A binder to this site on peptide deformylase faced a mixed surface, where hydrophobic side chains lay among acidic residues and loop backbone. Covering hydrophobic groups generally pays, but any polar group that loses its water needs a new hydrogen-bond partner.

The target sequence was: MLNILTYGESILTEKANEITEFDQSLQRLIEEMHEAMQRDHGIGLAAPQVGTSKRLFIVGIDDEPLRVFINPHIVASSQETTELEEGCLSFPGLYFTVVRPLAVDIEAVDMHGKPFRISADGLLARVIQHEYDHLDGILFVDRVSPSKRKRALTHYGRMLKM

The starting binder was a nanobody: QVQLVESGGALVQPGGSLRLSCAASGFTFSYREMRWYRQAPGKEREWVAAISTSGRTKTYEDSVKGRFTISRDDARNTVYLQMNSLKPEDTAVYYCAAVGYGFRGPTRDESVVQHWGQGTQVTVSS

The predicted pose of the binder on its target:
């Protein structure tokens, strides 16, 4: 029953808070985020997108097990970059090309507070970086040139009825 | 520019087989769930089959299960629909579709489709 917030909501541009308690309410939040992501055919979702100011995001690519990243830190990024047409559940129907590092190393804790580190490339690295930005109030429109950002937001505004 | 170009549609007798192809360009094909839809004369377009980005999960509309097989070749940016035991009811324009990631909408609903092909005609008649 979680609603995914769309562009214009102030929480989407705010820095999220660290999680300090690993309890049943956190587990329920993760489950509800997973359901919302699947309902909307997303492959990534960050807690600010569901109105929760917590440093948490999830990644669900294909039939792979759900990945949960709590209090994450990207600790390395490749010098090599790649282009990918990205979308965002908080900008329904908006897609455009974003340049990001090809690969990242990320440290985080799981839902039980256990530390882990992974090295990611490809689609996983792309989704990680997109969702990580949400925790710092950075939207994918903020990752392109000012002119491209303006065009993207103008196009998005026309898709909405006002 | 994004393109999805279907081919392989033909006139075929009942019980026959066809293989449809859809060549993709202008986007990262390997990251997209791909689907086939069809539209029969005078009817709404309907979902036929889907294949996950990995190619491991394949789903089908009930009336085509066991007769149709969806597959993908990421090296050639191509999705296929193998259609066996064709029936007159399978007569339709067949459309290739690429699902947008991050898009909102129900699983089979057309609203999740970001890119459409132009369609290829399949006619099954005696």
């Amino acid at each position: 029953m979680l609603n995914i917030l769309t562009y214009g909501e102030s929480i989407l541009t705010e820095k999220a808070n660290e999680i300090t308690e690993f309890d049943q309410s956190l587990q329920r939040l993760i489950e509800e985020m997973h359901e919302a992501m699947q309902r909307d055919h997303g492959i990534g979702l960050a807690a600010p997108q569901v109105g929760t100011s917590k440093r948490l995001f999830i990644v669900g690519i294909d039939d792979e097990p759900l990945r949960v990243f709590i209090n994450p830190h990207i600790v390395a990024s490749s010098q090599e970059t790649t282009e990918l047409e990205e979308g965002c559940l908080s900008f329904p129907g908006l897609y455009f090309t974003v340049v990001r590092p090809l690969a990242v190393d990320i440290e985080a804790v799981d839902m039980h507070g256990k530390p882990f580190r992974i090295s990611a490339d490809g689609l996983l690295a792309r989704v990680i970086q997109h969702e990580y930005d949400h925790l710092d109030g950075i939207l994918f429109v903020d990752r392109v040139s000012p002119s491209k950002r303006k065009r993207a937001l103008t196009h998005y505004g026309r898709m909405l009825k006002m | 520019q994004v393109q999805l170009v279907e081919s392989g549609g033909a006139l075929v007798q009942p019980g026959g087989s066809l293989r449809l192809s859809c060549a993709a360009s202008g986007f990262t094909f390997s990251y997209r769930e791909m689907r086939w839809y069809r539209q029969a004369p005078g009817k709404e377009r309907e979902w036929v089959a889907a294949i996950s980005t990995s190619g491991r999960t394949k789903t089908y509309e009930d009336s085509v299960k066991g007769r149709f097989t969806i597959s993908r070749d990421d090296a050639r940016n191509t999705v296929y629909l193998q259609m066996n035991s064709l029936k007159p009811e399978d007569t339709a324009v067949y459309y290739c579709a690429a699902v947008g990631y991050g898009f909102r909408g129900p699983t089979r609903d057309e609203s999740v489709v970001q890119h459409w092909g132009q369609g290829t005609q399949v006619t099954v008649s005696s």

Positions were numbered sequentially along each chain, without an antibody numbering scheme. All structures and binding effects were model predictions, and experiments might show otherwise.

In round 1, S to G at position 52 in CDR2 and Y to F at position 101 in CDR3 together favored predicted binding. The starting nanobody could not be placed reliably on the target, but this variant could. Its F101 lay against target L84, E86, L123 and R126 and formed a backbone-to-backbone hydrogen bond with G87, while its G52 only grazed target D62. Dropping the hydroxyl may have made the ring easier to bury, and glycine may have eased the shape of CDR2, but neither mutation was tested alone. The double mutant became the current lead.

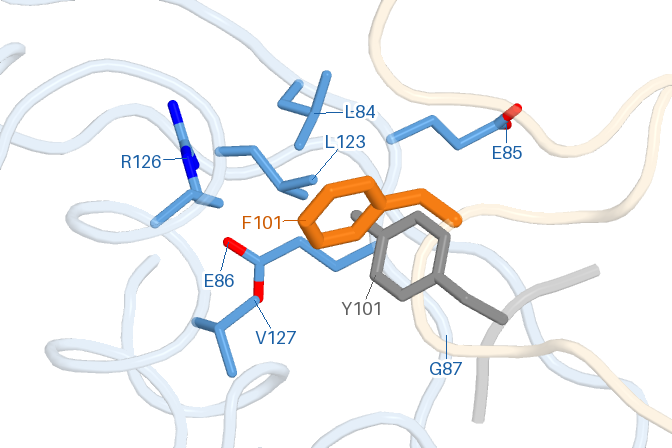
Y to F at position 101, with the old side chain gray, the new one orange, and target residues including L84, E86, L123 and R126 blue. Throughout, dashed lines are the polar contacts of just the one model drawn; only those that persist from model to model count as bonds in the text.

In round 2, with F to Y at position 103 in CDR3, modelled engagement of the target intensified. The phenylalanine had rested on target G87, L89 and Y95. Tyrosine stayed against L89 and Y95 and added a hydrogen bond to the backbone of C88, suggesting that this spot suited a ring with a polar tip. The mutation was kept.

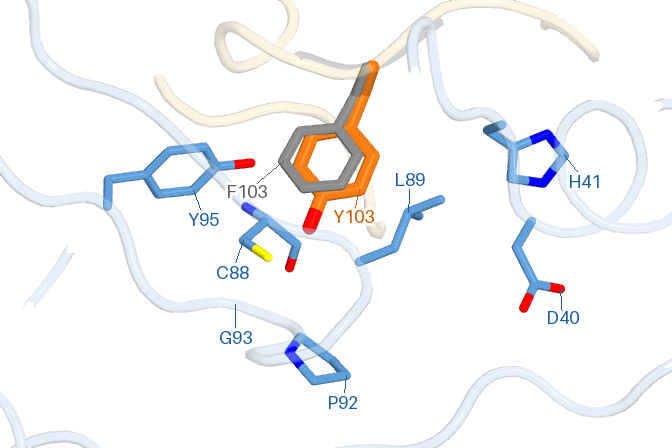
F to Y at position 103, with target C88, L89 and Y95.

Round 3 paired F to M at position 101 with D to N at position 109, both in CDR3, and the prediction looked like a large step backward. M101 retained most of the ring's partners but exchanged target R126 for E85. N109 merely brushed target H41, to which D109 had hydrogen-bonded. Elsewhere, binder T57 lost its hydrogen bond to target D62, and gains such as a salt bridge from binder R32 to target E85 did not compensate. Either mutation could have been responsible, and neither was kept.

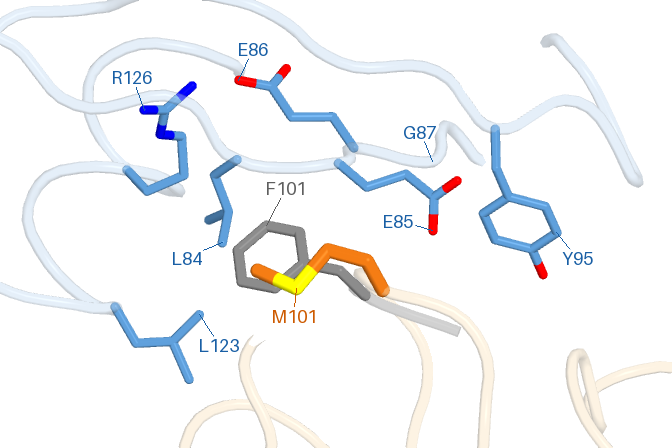
F to M at position 101, with target L84, E85, E86, L123 and R126.

In round 4, Y to V at position 31 in CDR1 severely compromised predicted affinity. The tyrosine had covered target L84, G122 and L123, whereas the mutant had no dependable placement. A short, branched valine probably could not cover the same patch, and Y31 stayed.

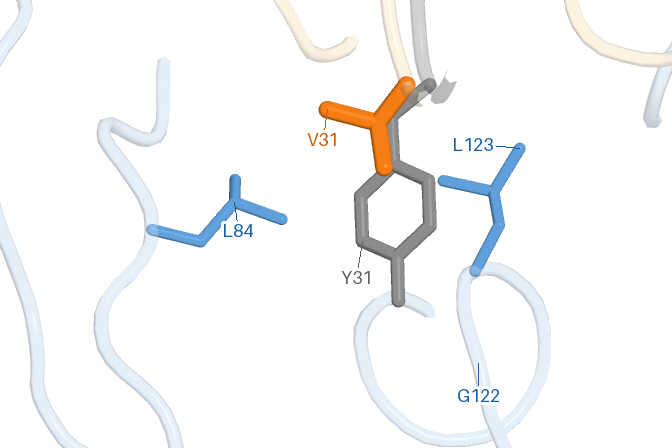
Y to V at position 31, with target L84, G122 and L123.

For round 5, R to L at position 104 in CDR3, the computed verdict was much worse binding. R104 had paired its backbone with that of target H41, leaned on I43 and hydrogen-bonded to the backbones of G60 and D62. The leucine variant gave no trustworthy complex and was dropped. A branched hydrophobic side chain may have been a poor match for these polar surroundings.

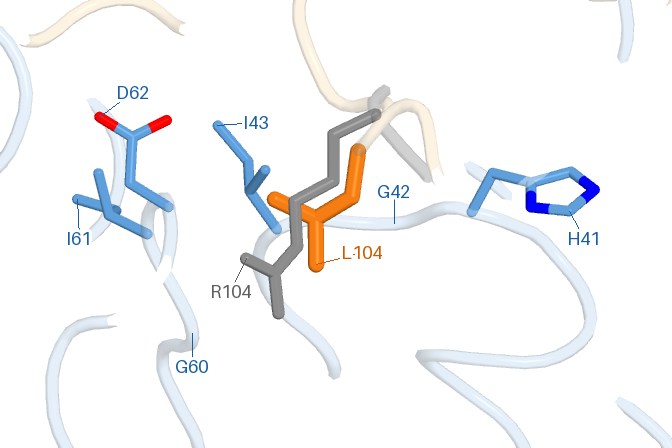
R to L at position 104, with target H41, I43, G60 and D62.

Round 6, R to N at position 32 in CDR1 with D to S at position 109, was worth a look because it greatly impaired predicted binding. In the current lead, R32 only skimmed target E85, while D109 hydrogen-bonded to target H41. The variant could not be positioned with confidence and was set aside. Losing the aspartate's bond was a plausible cause, although a role for R32 could not be excluded.

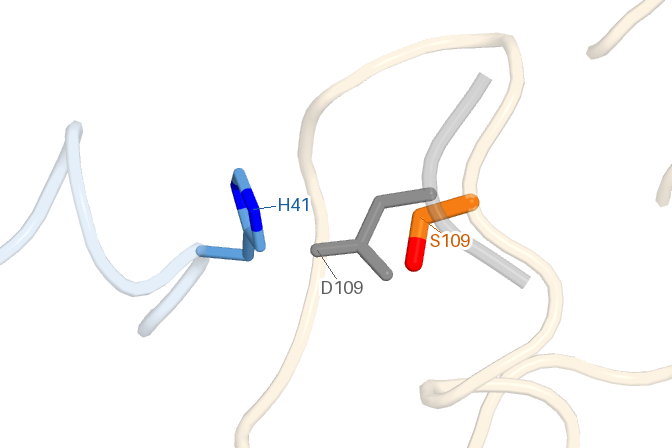
D to S at position 109, with target H41.

In round 7, T to D at position 53 in CDR2 strongly disfavored modelled binding. Threonine had sat against target L123, and with aspartate no reliable arrangement emerged. A negative charge was probably unwelcome near that leucine and the acidic target D62. T53 was retained.

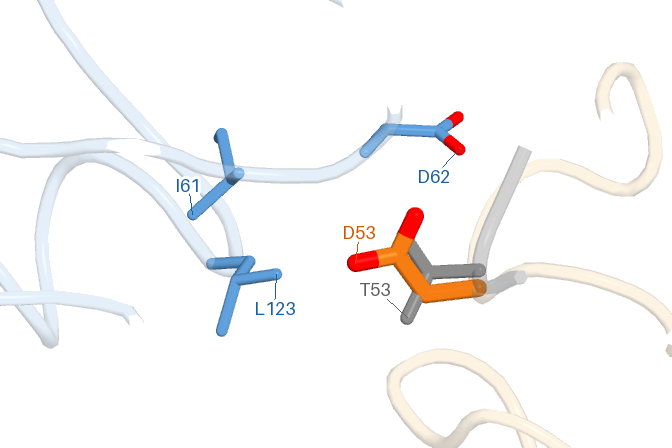
T to D at position 53, with target I61, D62 and L123.

In round 8, with Y to M at position 31, predicted engagement waned sharply. The tyrosine's fit against target L84, G122 and L123 gave way to an uncertain complex, and the current lead stood. Since methionine, like valine, fell short, hydrophobicity alone seemed unable to replace the flat ring and its hydroxyl.

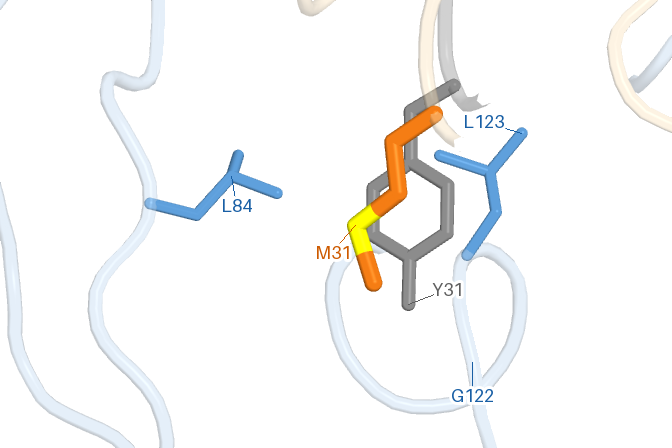
Y to M at position 31, with target L84, G122 and L123.

In round 9, G to S at position 105 in CDR3 looked like a major setback in the model. Glycine had lightly touched target H41. Serine made no lasting contact, although binder Y103 now reached H41. These small shifts did not explain so large a loss, and the loop may have needed backbone angles that glycine adopts more easily. G105 stayed.

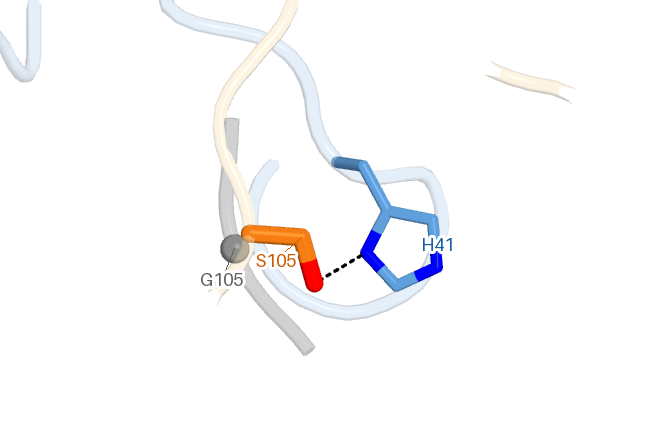
G to S at position 105, with target H41.

In round 10, D to Q at position 109 compromised predicted affinity and was not kept. The hydrogen bond to target H41 dwindled to a glancing contact, as it had with asparagine. This time position 109 changed alone, supporting the inference that a short carboxylate suited the histidine better than a neutral amide did.

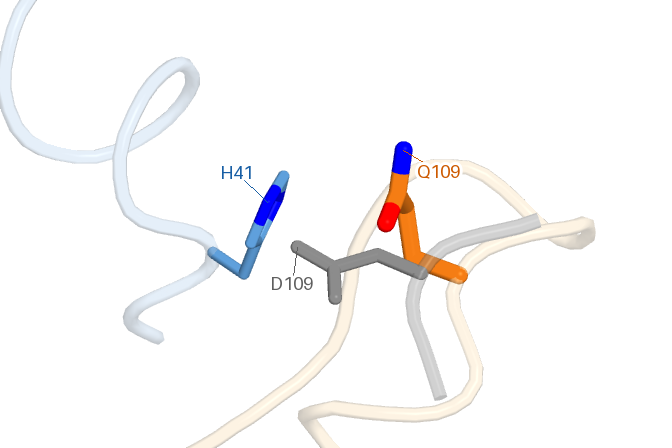
D to Q at position 109, with target H41.

For round 11, R to S at position 104, the computed verdict was improved binding. Serine preserved the backbone pairing with target H41 but gave up arginine's contacts with I43, G60 and D62, while binder Y103 settled against H41. Taken with the leucine result, this suggested that a small polar residue suited the position, perhaps by leaving its neighbors room. S104 joined the current lead.

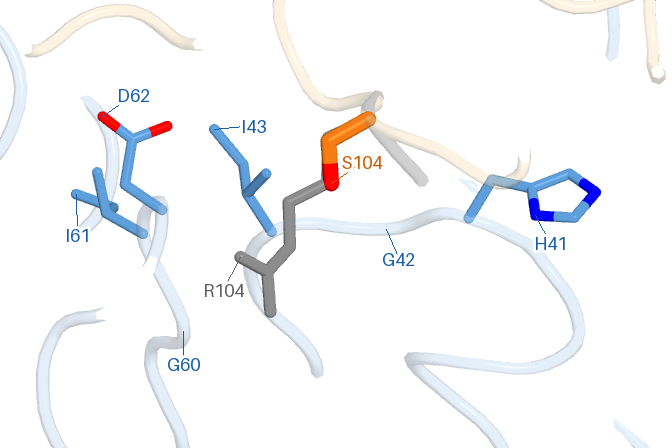
R to S at position 104, with target H41, I43, G60 and D62.

In round 12, S to G at position 54 in CDR2 deserved attention because it impaired predicted binding. Serine had hydrogen-bonded to target D62 through both backbone and side chain, and glycine held no consistent contact. Removing the hydroxyl probably loosened the backbone's hold as well. The serine was kept.

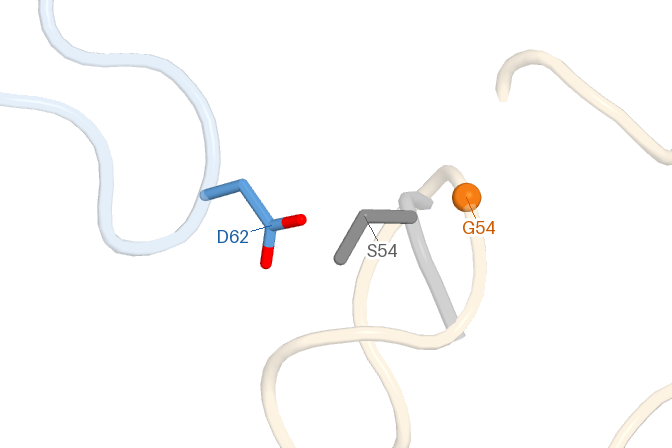
S to G at position 54, with target D62.

In round 13, Y to F at position 31 and Y to R at position 103 together heavily disfavored modelled binding. In the current lead, Y31 supplemented its packing with a hydrogen bond to the backbone of target L123. Y103 nestled among target H41, G87, L89 and Y95 while bonding to the backbone of C88. The variant had no convincing placement and was discarded. It lacked a hydroxyl at one site and an aromatic ring at the other, and their costs could not be separated.

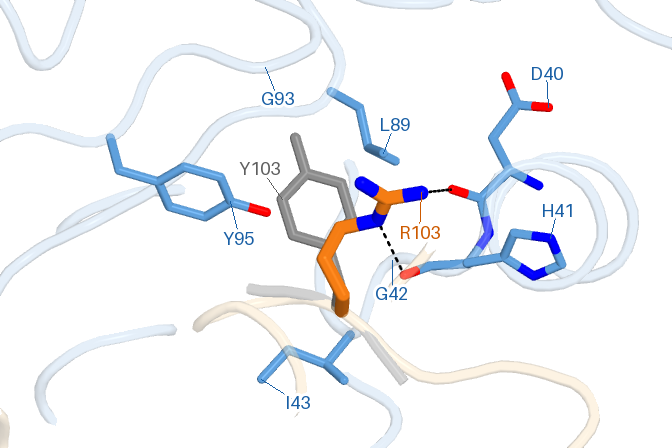
Y to R at position 103, with target H41, L89 and Y95.

In round 14, with Y to I at position 31 and Y to T at position 103, expected engagement waned steeply. Again no reliable complex formed in the model. The smaller, branched residues probably could not reproduce the rings' packing or reach the backbones of target L123 and C88, though the blame could not be divided. Both tyrosines remained.

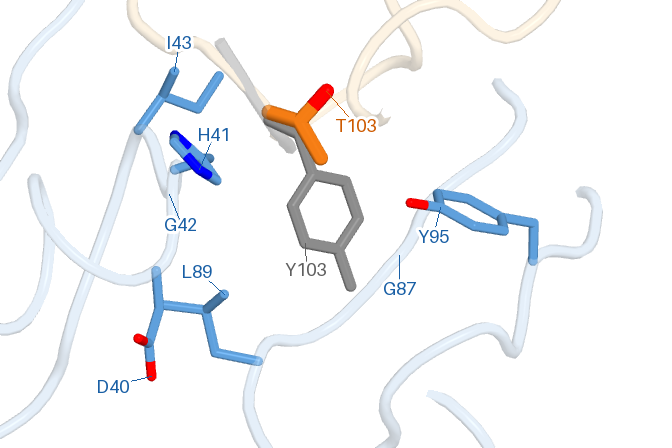
Y to T at position 103, with target H41, G87, L89 and Y95.

In round 15, P to L at position 106 in CDR3 looked like an improvement in predicted binding. Proline had rested on target H41, yet leucine had no persistent target contact, so the contacts did not explain the gain. Releasing proline's backbone constraint may have helped the rest of the loop settle. L106 was carried forward.

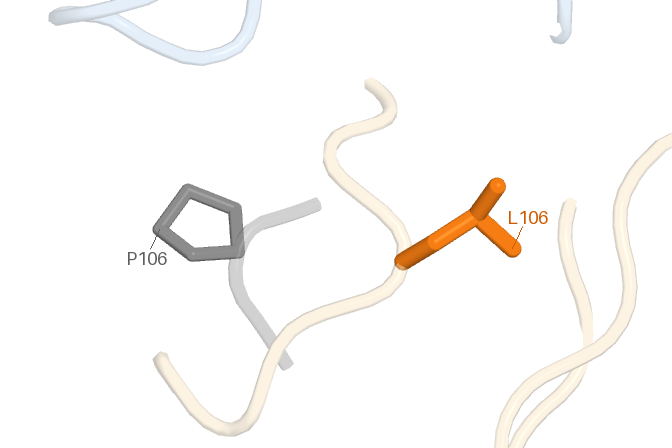
P to L at position 106, with the old binder overlaid on the new pose and no target residue near enough to draw.

In round 16, S to V at position 54 with S to R at position 104 badly compromised computed affinity. V54 kept its backbone hydrogen bond to target D62 but replaced serine's side-chain bond with packing. R104 still paired with target H41, lay against I43 and D62 and bonded to the backbone of D62, while binder T107 gained contact with H41. Arginine had already fared worse than serine here, and valine beside a carboxylate may have added to the cost. Neither mutation was adopted.

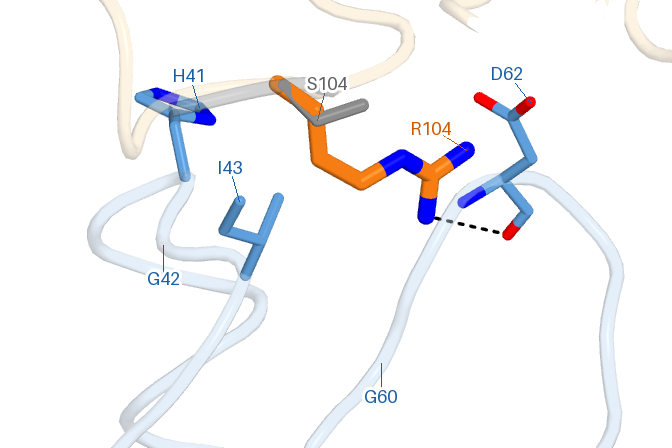
S to R at position 104, with target H41, I43, G60 and D62.

The best design overall came from round 15, with a confidently modelled interface and far better predicted binding than the start. It carried S to G at position 52, Y to F at position 101, F to Y at position 103, R to S at position 104 and P to L at position 106.

Its sequence was: QVQLVESGGALVQPGGSLRLSCAASGFTFSYREMRWYRQAPGKEREWVAAIGTSGRTKTYEDSVKGRFTISRDDARNTVYLQMNSLKPEDTAVYYCAAVGFGYSGLTRDESVVQHWGQGTQVTVSS

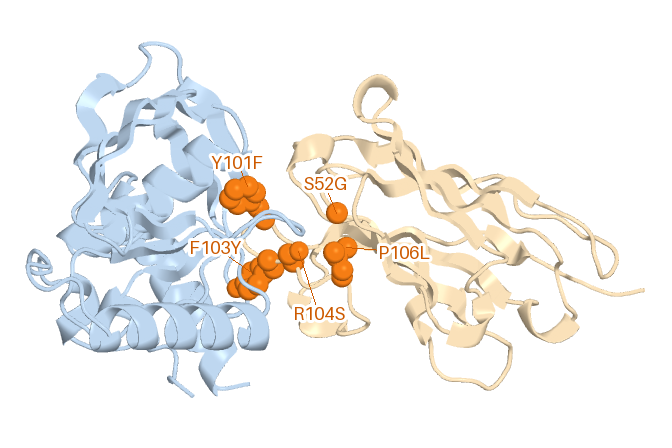
The final complex, with the target pale blue, the binder pale orange and the side chains that differ from the start as orange spheres.

The predictions favored a binder built around aromatic residues: Y31 over target L84, G122 and L123, F101 among target L84, E86, L123, R126 and V127, and Y103 against target L89 and Y95, bonded to the backbone of C88. The CDR3 backbone also carried the interface, with F101, G102 and S104 pairing with target G87, I43 and H41, respectively. Around this core, the preferred side chains were short and polar: hydroxyls at 53, 54 and 57 facing target D62 and D63, serine at 104, and aspartate at 109 facing target H41. Glycine at 105 and leucine at 106 were favored too, possibly for loop shape. The predictions argued against nonaromatic replacements at 31, negative charge at 53, losing the hydroxyl at 54, leucine at 104 and neutral substitutes at 109.